A minibinder against elongation factor Ts

A methionine, oily and flexible, sits on a helix beside a beta strand at our site on elongation factor Ts from Eubacteriales. The binder is a 91-residue miniprotein. The structures and binding changes described here are all computed predictions, and none has been observed experimentally.

The target sequence is: MLATHMGGKIGVLVDVETDVVNDAVKEMAKNVAMQIAALKPQYTSDSEVSAEYIEYEKEILMAQIQNDPKESQKPAKVIEGMITGRIKKELKEICLLDQTYVKAEDGKQSVAKYVERVAKENGAKITVKGFVRYETGDGIEKKEENFAEEVAKQMEN

The starting binder is: QIHRLRVHFFNPADFIEDIILDIKRKKKRNGGKGAKEADKHIKKAKKIKKKVLNGNYNLKEVFKQLDKILEAQGLKGLQKILRLIYKQFFQ

Structure prediction before any mutation:
């Protein structure tokens, strides 16, 4: 088949603010883009998550605990700790900077710590400002060609 | 001065280049142990990259071949990335 149709493309634009641009910082940005493509975070940092959402999730978790006869009998302090821990776990999964960096050699380093290490090693101040992730396949074929070309142009400088 | 970097993902040729770089780094860290296998896998990856750049390839087969290289080289991070993306495209 001559049409090497790449059915469904994943596009990621990562907005990295930095005062130093070298190969190491560019490689870091590519590694962060790979993380986003693979792990599908919803937010850059937990500061973007609304307090209303967090309180709503806490109410759901409390109701689940209250409907479990064994867990509902635990001391209030223990239940509070369980809810706090479950919220932390959820935020760690949906917030890019809190995710475990997939390429971390120790299997534990967060994306935030990876970025900090690169910044320190290169004398840079680096901030991941945000990202856009999308998958093609929704019938927006015309934009795919222009999108890739635009990103390639921006990366050449 | 403040610079903004924007990076597009996914590009199979760029991903293969990342695999090659990681194999080279592992080869250097190991002090030459497994150098023949590393060189063999780098050669295979370069062949796959050439086919990708020519447009003469099947993406599913490319992913399967790259997974074998990553498995043999113990590059668990890139392998996990590849498998998660494979699932998104083909499952």
């Amino acid at each position: 088949m001559l049409a090497t149709h790449m059915g469904g493309k994943i596009g990621v634009l990562v907005d990295v603010e930095t005062d130093v641009v070298n190969d190491a910082v560019k490689e870091m940005a590519k590694n962060v883009a790979m993380q986003i493509a693979a792990l599908k975070p919803q937010y850059t940092s937990d500061s973007e998550v609304s307090a209303e959402y967090i309180e709503y999730e806490k109410e759901i978790l409390m109701a689940q605990i209250q409907n479990d006869p064994k867990e509902s009998q635990k001391p209030a302090k223990v239940i509070e700790g369980m809810i706090t821990g479950r919220i932390k776990k959820e935020l760690k999964e949906i917030c890019l900077l809190d995710q475990t960096y997939v390429k971390a050699e120790d299997g534990k380093q967060s994306v935030a710590k990876y970025v900090e290490r690169v910044a320190k090693e290169n004398g840079a101040k680096i901030t991941v400002k945000g990202f856009v992730r999308y998958e093609t396949g929704d019938g927006i074929e015309k934009k795919e060609e222009n999108f890739a070309e635009e990103v390639a142009k921006q990366m050449e400088n | 001065q403040i610079h903004r970097l924007r990076v597009h993902f996914f590009n199979p040729a760029d991903f293969i280049e990342d695999i090659i770089l990681d194999i080279k780094r592992k080869k250097k860290r190991n002090g030459g142990k497994g150098a023949k296998e590393a060189d063999k896998h780098i050669k295979k990856a370069k062949k796959i990259k050439k086919k990708v750049l020519n447009g003469n390839y099947n993406l599913k087969e490319v992913f399967k071949q790259l997974d074998k290289i990553l498995e043999a080289q113990g590059l668990k991070g890139l392998q996990k990335i590849l498998r998660l993306i494979y699932k998104q495209f083909f499952q």

Each step alters the template, meaning the best design so far, and is compared with it. The changed residues always belong to the binder, and the residues they touch belong to the target.

We begin with Glu37 to Gln, in the binder's second helix. The starting design has no reliably placed complex, so the glutamate has no known partners. Predicted binding is about unchanged. The variant cannot be placed with confidence either, and the starting design remains the template.

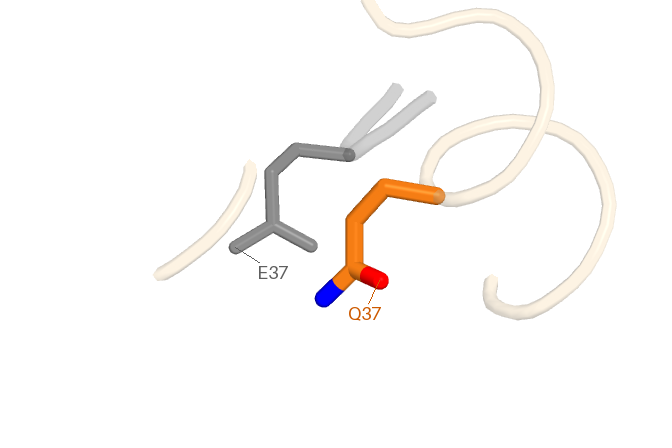
Glu37 to Gln, with no target residue near enough to draw; close-ups show the old side chain in gray, the new one in orange and target residues in blue. Each close-up shows one of several predicted models, with close polar atoms joined by dashes; the text counts only contacts that most of the models share.

Next come Glu61 to Lys, in the third helix, and Lys80 to Arg, in the fourth, again with no old contacts to go on. This variant is predicted to be an improved binder and becomes the template. A credible complex now emerges, in which Arg80 lies against the target's Val102 and hydrogen bonds to its backbone, while Lys61 finds no lasting partner. Arginine is well suited to reaching backbone carbonyls, but the gain belongs to the pair.

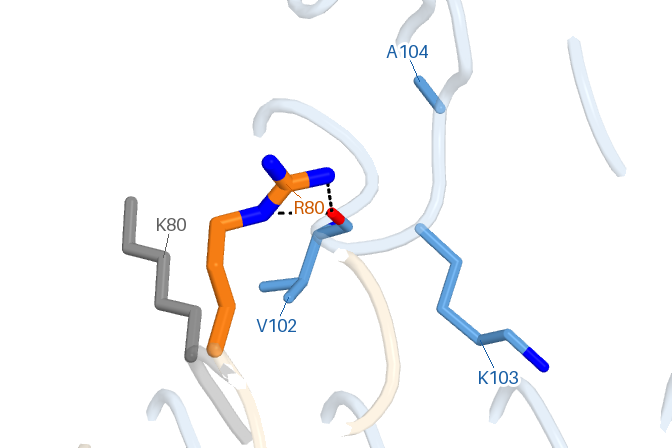
Lys80 to Arg, with the target's Val102, Lys103 and Ala104.

His3 to Arg and Val7 to Glu both fall on the binder's strand, which pairs with a target strand. His3 makes a backbone hydrogen bond with Thr18 and rests on Asp19 and Val21; Val7 bonds likewise with Val14 and rests on Ala29 and Lys30. With these changes, the modelled complex appears about as stable as the template's. Arg3 lets go of Asp19 and the binder's Arg4 leaves the target's Glu17, but the backbone bonds survive, which probably explains the tolerance.

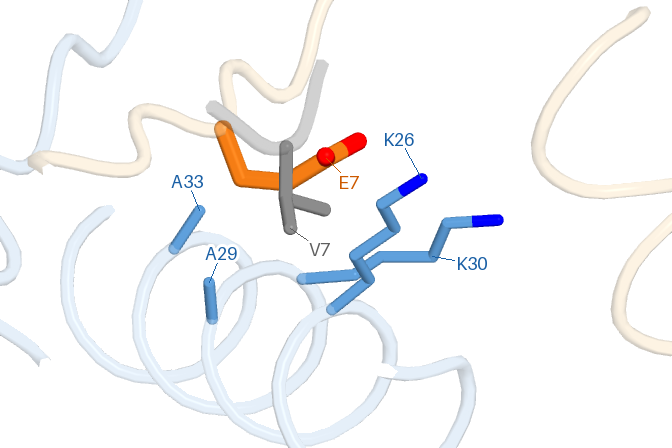
Val7 to Glu, with the target's Lys26, Ala29, Lys30 and Ala33.

Consider Phe10 to Thr, further along the strand, where the phenylalanine lies against the target's Ile10 and shares a backbone hydrogen bond with it. Predicted affinity rises greatly, and this becomes the template. Thr10 only grazes Ile10 and Gly11, and the binder's Asn11 takes over the backbone bond. The binder's Arg6 gains a salt bridge to the target's Asp15, while its Leu5 and Phe9 give up some packing. The benefit seems to come from the strand settling differently, since threonine itself touches so little.

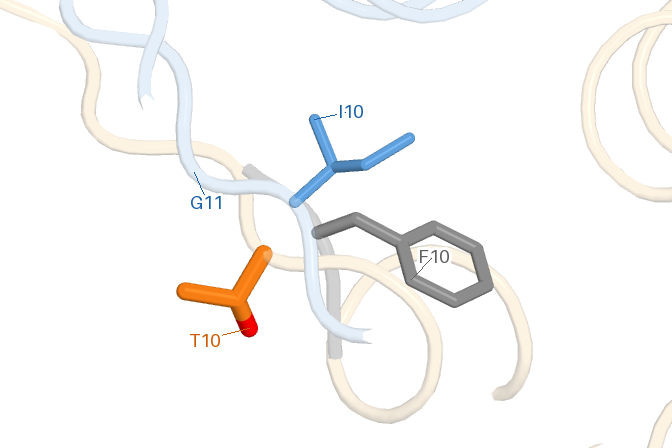
Phe10 to Thr, with the target's Ile10 and Gly11.

The next step combines His3 to Phe with Arg80 to Phe. The histidine sits against Thr18, Asp19 and Val21, and the arginine now hydrogen bonds to the backbone of both Val102 and Ala104. In prediction, the variant looks like a far worse binder than the template. It has no dependable pose, so there are no new contacts to read. Phenylalanine has none of the side-chain hydrogen bonding of either old residue, but we cannot say which change does the damage.

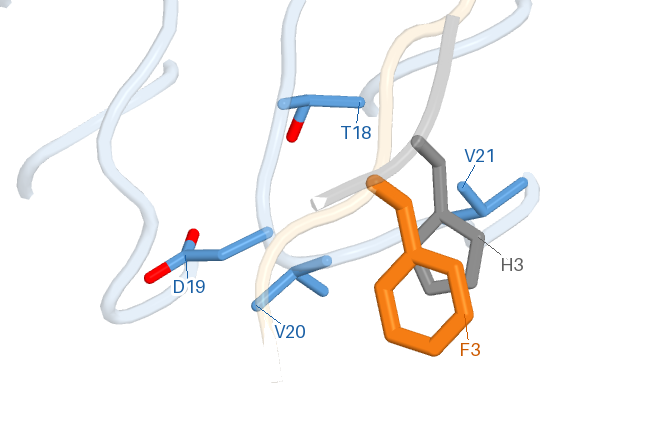
His3 to Phe, with the variant laid onto the earlier design's pose beside the target's Thr18, Asp19 and Val21.

Now His3 to Phe is paired with Val7 to Phe, replacing the side chains that rest on Asp19 and Val21 and on Ala29 and Lys30. As far as predicted binding goes, the pair is strongly detrimental. Both backbone bonds persist, Phe3 adds packing on Thr18, and Phe7 trades Ala29 for Ala33. Between them, the binder's Arg4, Leu5 and Arg6 lose packing on Glu17, Val25 and Asp15, though other contacts form. The rings may seat the strand less well, and Phe3, common to both setbacks, is a suspect.

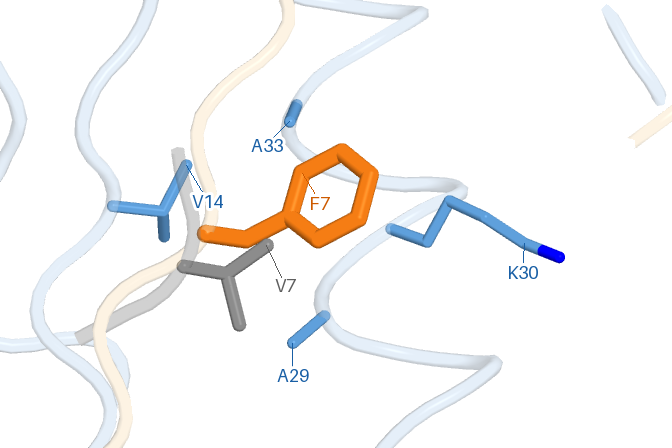
Val7 to Phe, with the target's Val14, Ala29, Lys30 and Ala33.

His3 to Trp comes with Phe9 to Ser. His3 lies by Asp19 and Val21, while Phe9 pairs with the backbone of Val12 and covers Ala33 and Met34, the methionine on the target's helix. Predicted binding is greatly weakened, and the complex can no longer be placed reliably. Serine is too small and polar to cover that hydrophobic patch, and tryptophan may be too bulky at position 3; either could be responsible.

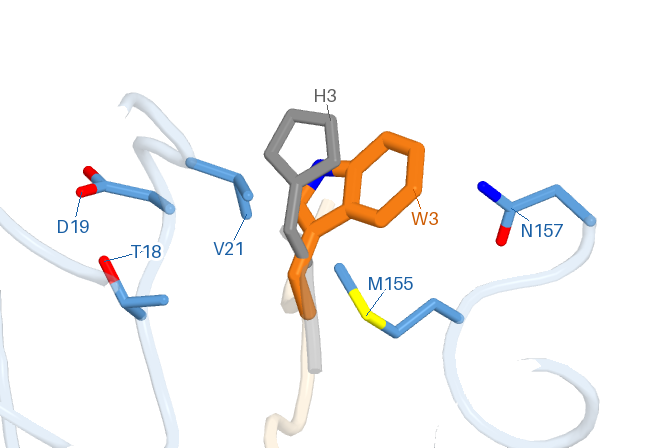
His3 to Trp, with the target's Thr18, Asp19, Val21, Met155 and Asn157.

Gln1 to His and Phe89 to Leu lie at opposite ends of the chain. Gln1 just brushes Thr18 and Asp19, whereas Phe89, in the fourth helix, spreads over Gly7, Gly8, Ile10 and Glu135. This variant is modelled as a compromised binder. His1 is as marginal as the glutamine, but Leu89 reaches only Ile10, and the binder's Ile85 loses its contact there. The smaller side chain at 89 is the likelier cause, as a flat ring suits the exposed backbone of a glycine loop.

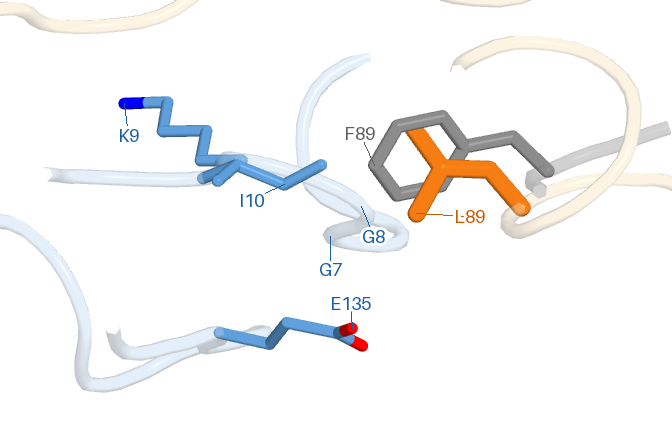
Phe89 to Leu, with the target's Gly7, Gly8, Ile10 and Glu135.

Then come Asn11 to Phe, at the strand's end, and Asp18 to Glu, in the first helix. Asn11 has its backbone bond to Ile10, and Asp18 hardly reaches Lys30 and Met34. Carrying both changes, the predicted complex appears more stable, and it becomes the template. Phe11 packs against Ile10 and adds a backbone bond to Lys9. The binder's Pro12 and Ala13 settle onto Gly8 and Gly7, Ala13 through a backbone bond, while its Leu59, Ile85 and Phe89 lose some contact nearby. The longer Glu18 lies on Met34 and forms a salt bridge with Lys30, despite approaching the like charge of Glu27. Either the extended pairing or this new reach could account for the gain.

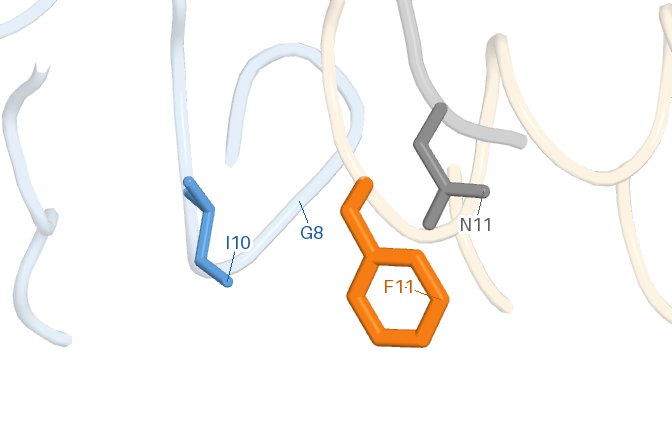
Asn11 to Phe, with the target's Gly8 and Ile10.

Take Arg25 to Lys, where the first helix makes a salt bridge to the target's Glu27. Predicted affinity is neither raised nor lowered appreciably. Lysine keeps the bridge, so either positive side chain seems to serve, and the binder's Val52 leaving the target's Gly7 has no evident cost.

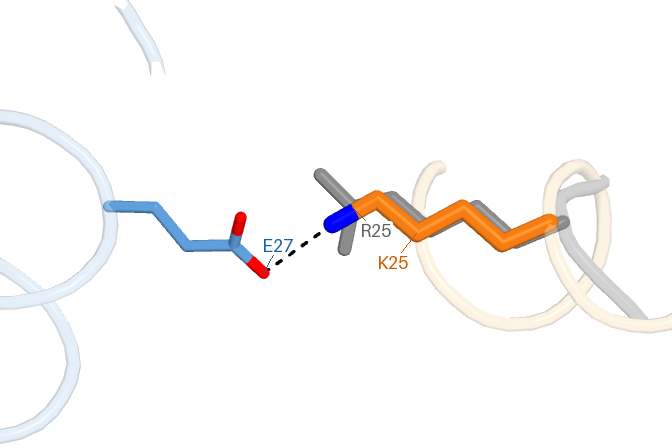
Arg25 to Lys, with the target's Glu27.

Arg4 to Phe and Val7 to Ala return us to the strand. Arg4 forms a salt bridge with Asp15 and lies along Glu17; Val7 rests on Ala29 and Lys30. The modelled variant looks like neither a better nor a worse binder. Phe4 keeps only Glu17, Ala7 keeps Ala29 and its backbone bond, and the binder's Arg6 packs less on Asp15. Backbone pairing probably matters more here than these side chains do.

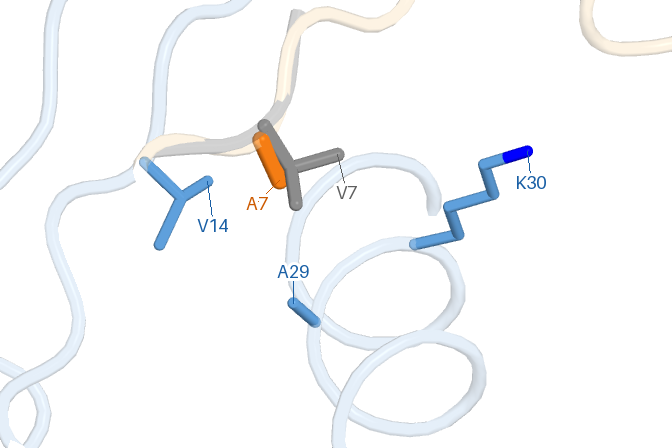
Val7 to Ala, with the target's Val14, Ala29 and Lys30.

Asn56 to Leu alters a loop residue with no regular target contact, and Arg80 to Glu replaces the side chain bonded to the backbone of Val102 and Ala104. For predicted binding, the pair is about neutral. Leu56 stays out of the interface, and Glu80 simply leans on Val102. The binder's Ile81 shifts from Ala38 to Lys103, and its Asp22 gains a salt bridge with that lysine. Either this compensates, or the arginine's bonds are worth little in this template.

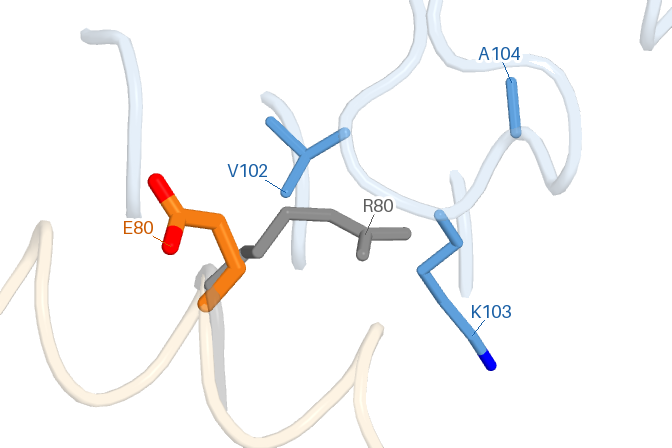
Arg80 to Glu, with the target's Val102, Lys103 and Ala104.

In Val7 to Trp with Tyr57 to Gln, the valine rests on Ala29 and Lys30, and the loop tyrosine skims Gly8 and Lys9. Predicted binding is essentially unchanged. Trp7 extends to Lys26 and Gln57 loses contact, while the binder's Phe11 and Ala13 lose their backbone bonds to Lys9 and Gly7. Gains and losses may cancel. Position 7 evidently has room for a large ring, which adds to the suspicion on Phe3.

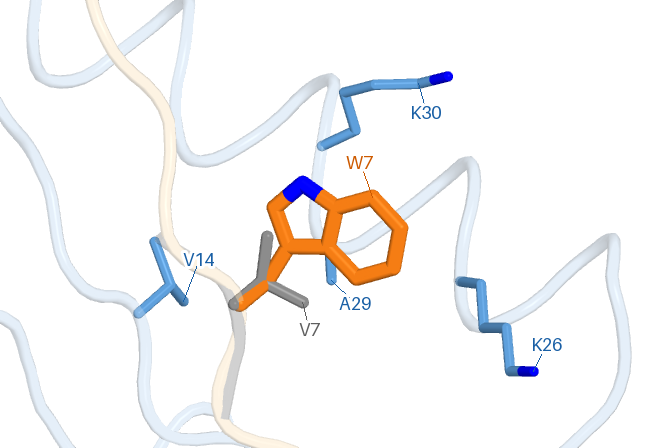
Val7 to Trp, with the target's Val14, Lys26, Ala29 and Lys30.

Leu5 to Met is combined with Arg80 to Ala. Leu5 pairs with the backbone of Val16 and packs against Val25 and Lys26, and Arg80 bonds to the loop at Val102 and Ala104. The variant is predicted to bind about as well as the template. Met5, also hydrophobic, keeps leucine's contacts and adds packing on Val16, while Ala80 scarcely meets Val102. The arginine again looks dispensable.

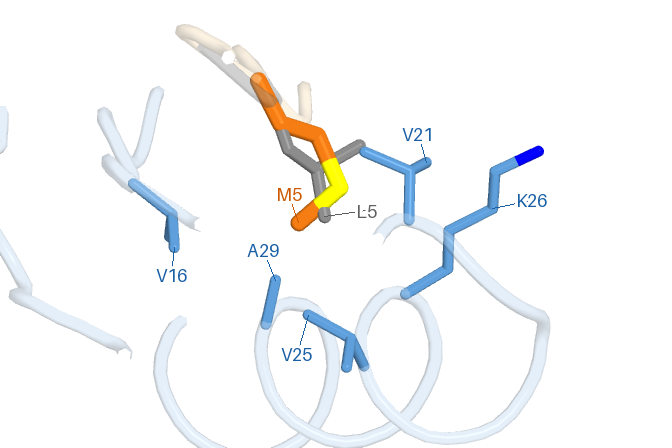
Leu5 to Met, with the target's Val16, Val25 and Lys26.

Arg6 to Asn replaces a strand residue that forms salt bridges with the target's Asp15 and Glu156. Carrying it, the computed complex appears about as stable as before. Asn6 only brushes Val14 and Asp15, and the binder's Leu5 slips off Val25. The contacts would suggest a loss; perhaps these bridges are exposed enough that water competes well for the charges.

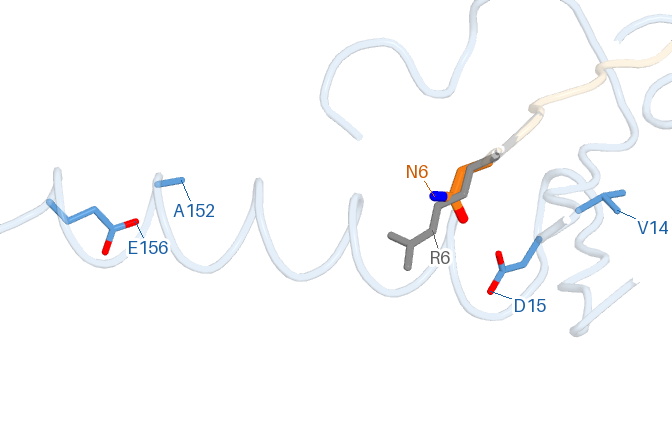
Arg6 to Asn, with the target's Val14, Asp15 and Glu156.

Consider Thr10 to Phe, which restores the original residue where threonine lightly touches Met6, Gly7, Ile10 and Gly11. Predicted affinity stays about level. The ring now packs against Met6, Gly11 and Phe147, rather than Ile10 as it once did, and the binder's His8 loses a hydrogen bond to the target's Tyr134. Threonine's earlier advantage thus seems to depend on context, perhaps because Phe11 now holds Ile10.

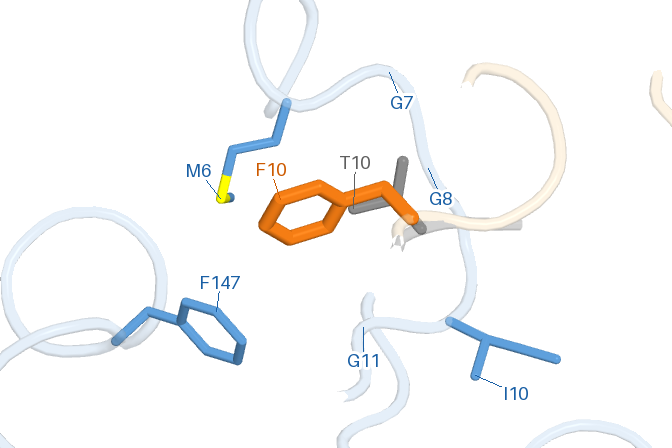
Thr10 to Phe, with the target's Met6, Gly11 and Phe147.

Asn54 to Ser changes a second-helix residue that has no consistent partner on the target. The modelled variant looks no better and no worse than the template. Serine finds no partner either, as one would expect outside the interface, and only the contact of the binder's Val52 with the target's Gly7 is lost.

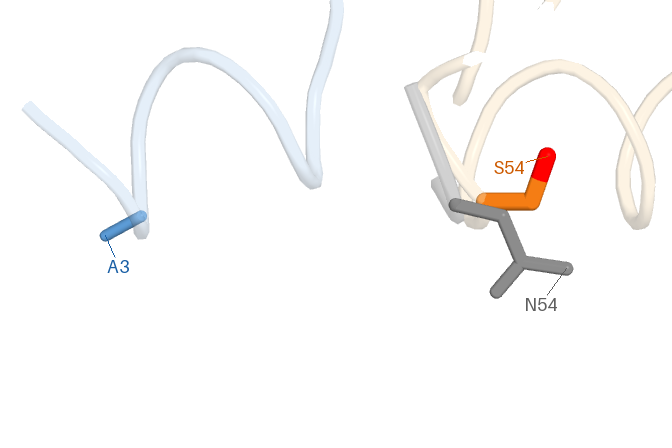
Asn54 to Ser, with the target's Ala3.

Glu18 to Ser shortens the side chain that bridges to Lys30, lies on Met34 and sits close to Glu27. As far as predicted binding goes, the change is roughly neutral. Ser18 barely reaches Lys30 or Met34, and the binder's Phe9 picks up contact with Lys30. Losing the repulsion may offset losing the bridge, and the result hints that Phe11 supplied more of the earlier joint gain.

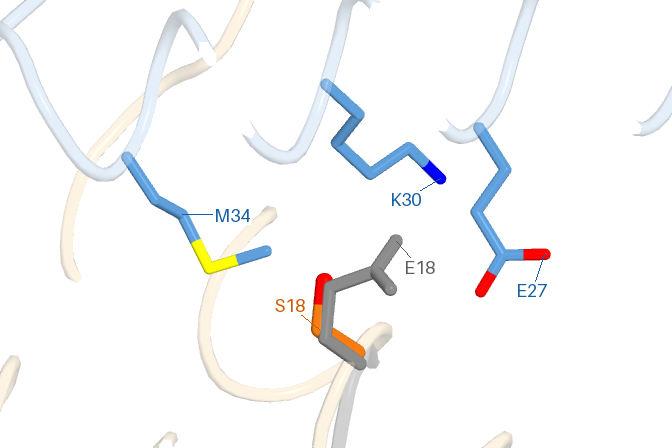
Glu18 to Ser, with the target's Glu27, Lys30 and Met34.

The best design carries Phe10 to Thr, Asn11 to Phe, Asp18 to Glu, Glu61 to Lys and Lys80 to Arg. It has a confidently modelled interface and is predicted to bind far better than the start.

Its sequence is: QIHRLRVHFTFPADFIEEIILDIKRKKKRNGGKGAKEADKHIKKAKKIKKKVLNGNYNLKKVFKQLDKILEAQGLKGLQRILRLIYKQFFQ

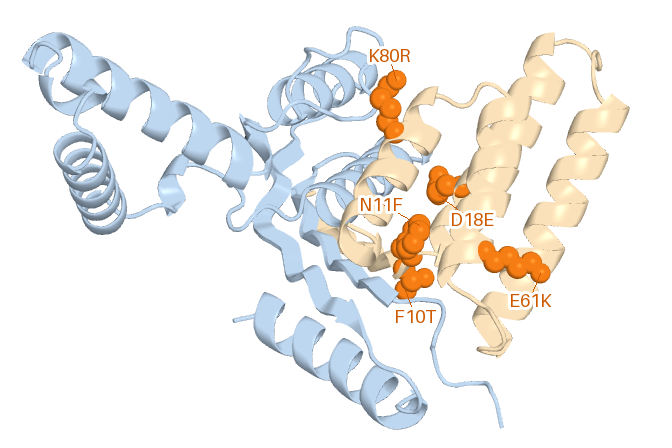
The final complex, with the target in pale blue, the binder in pale orange and side chains that differ from the start as orange spheres.

The predictions favor a binder whose strand, through positions 3, 5, 7, 9 and 11, pairs with the target's backbone from Thr18 to Lys9. They favor a hydrophobic side chain at 5 against the target's Val25, and rings at 9 over Ala33 and Met34, at 11 on Ile10, and at 89 by Lys9 and Ile10, although the evidence for each comes from paired changes. The binder's Phe15, Leu78, Ile81, Leu84 and Ile85 extend the hydrophobic cover over the target's Met34, Ala37, Ala38, Leu39 and Val102, and its Gln88 hydrogen bonds to the end of that helix, but none of these was varied.

Position 7 accepts small, large and charged residues, and arginine or lysine serves at 25. The charges at 4, 6, 18 and 80 each appear expendable. Threonine at 10 helps greatly in the earlier setting but matches phenylalanine in the later one. Histidine or arginine is the safer choice at 3. The changes to avoid are phenylalanine or tryptophan there, and shrinking Phe9 or Phe89, since every variant containing one of these is predicted to bind worse.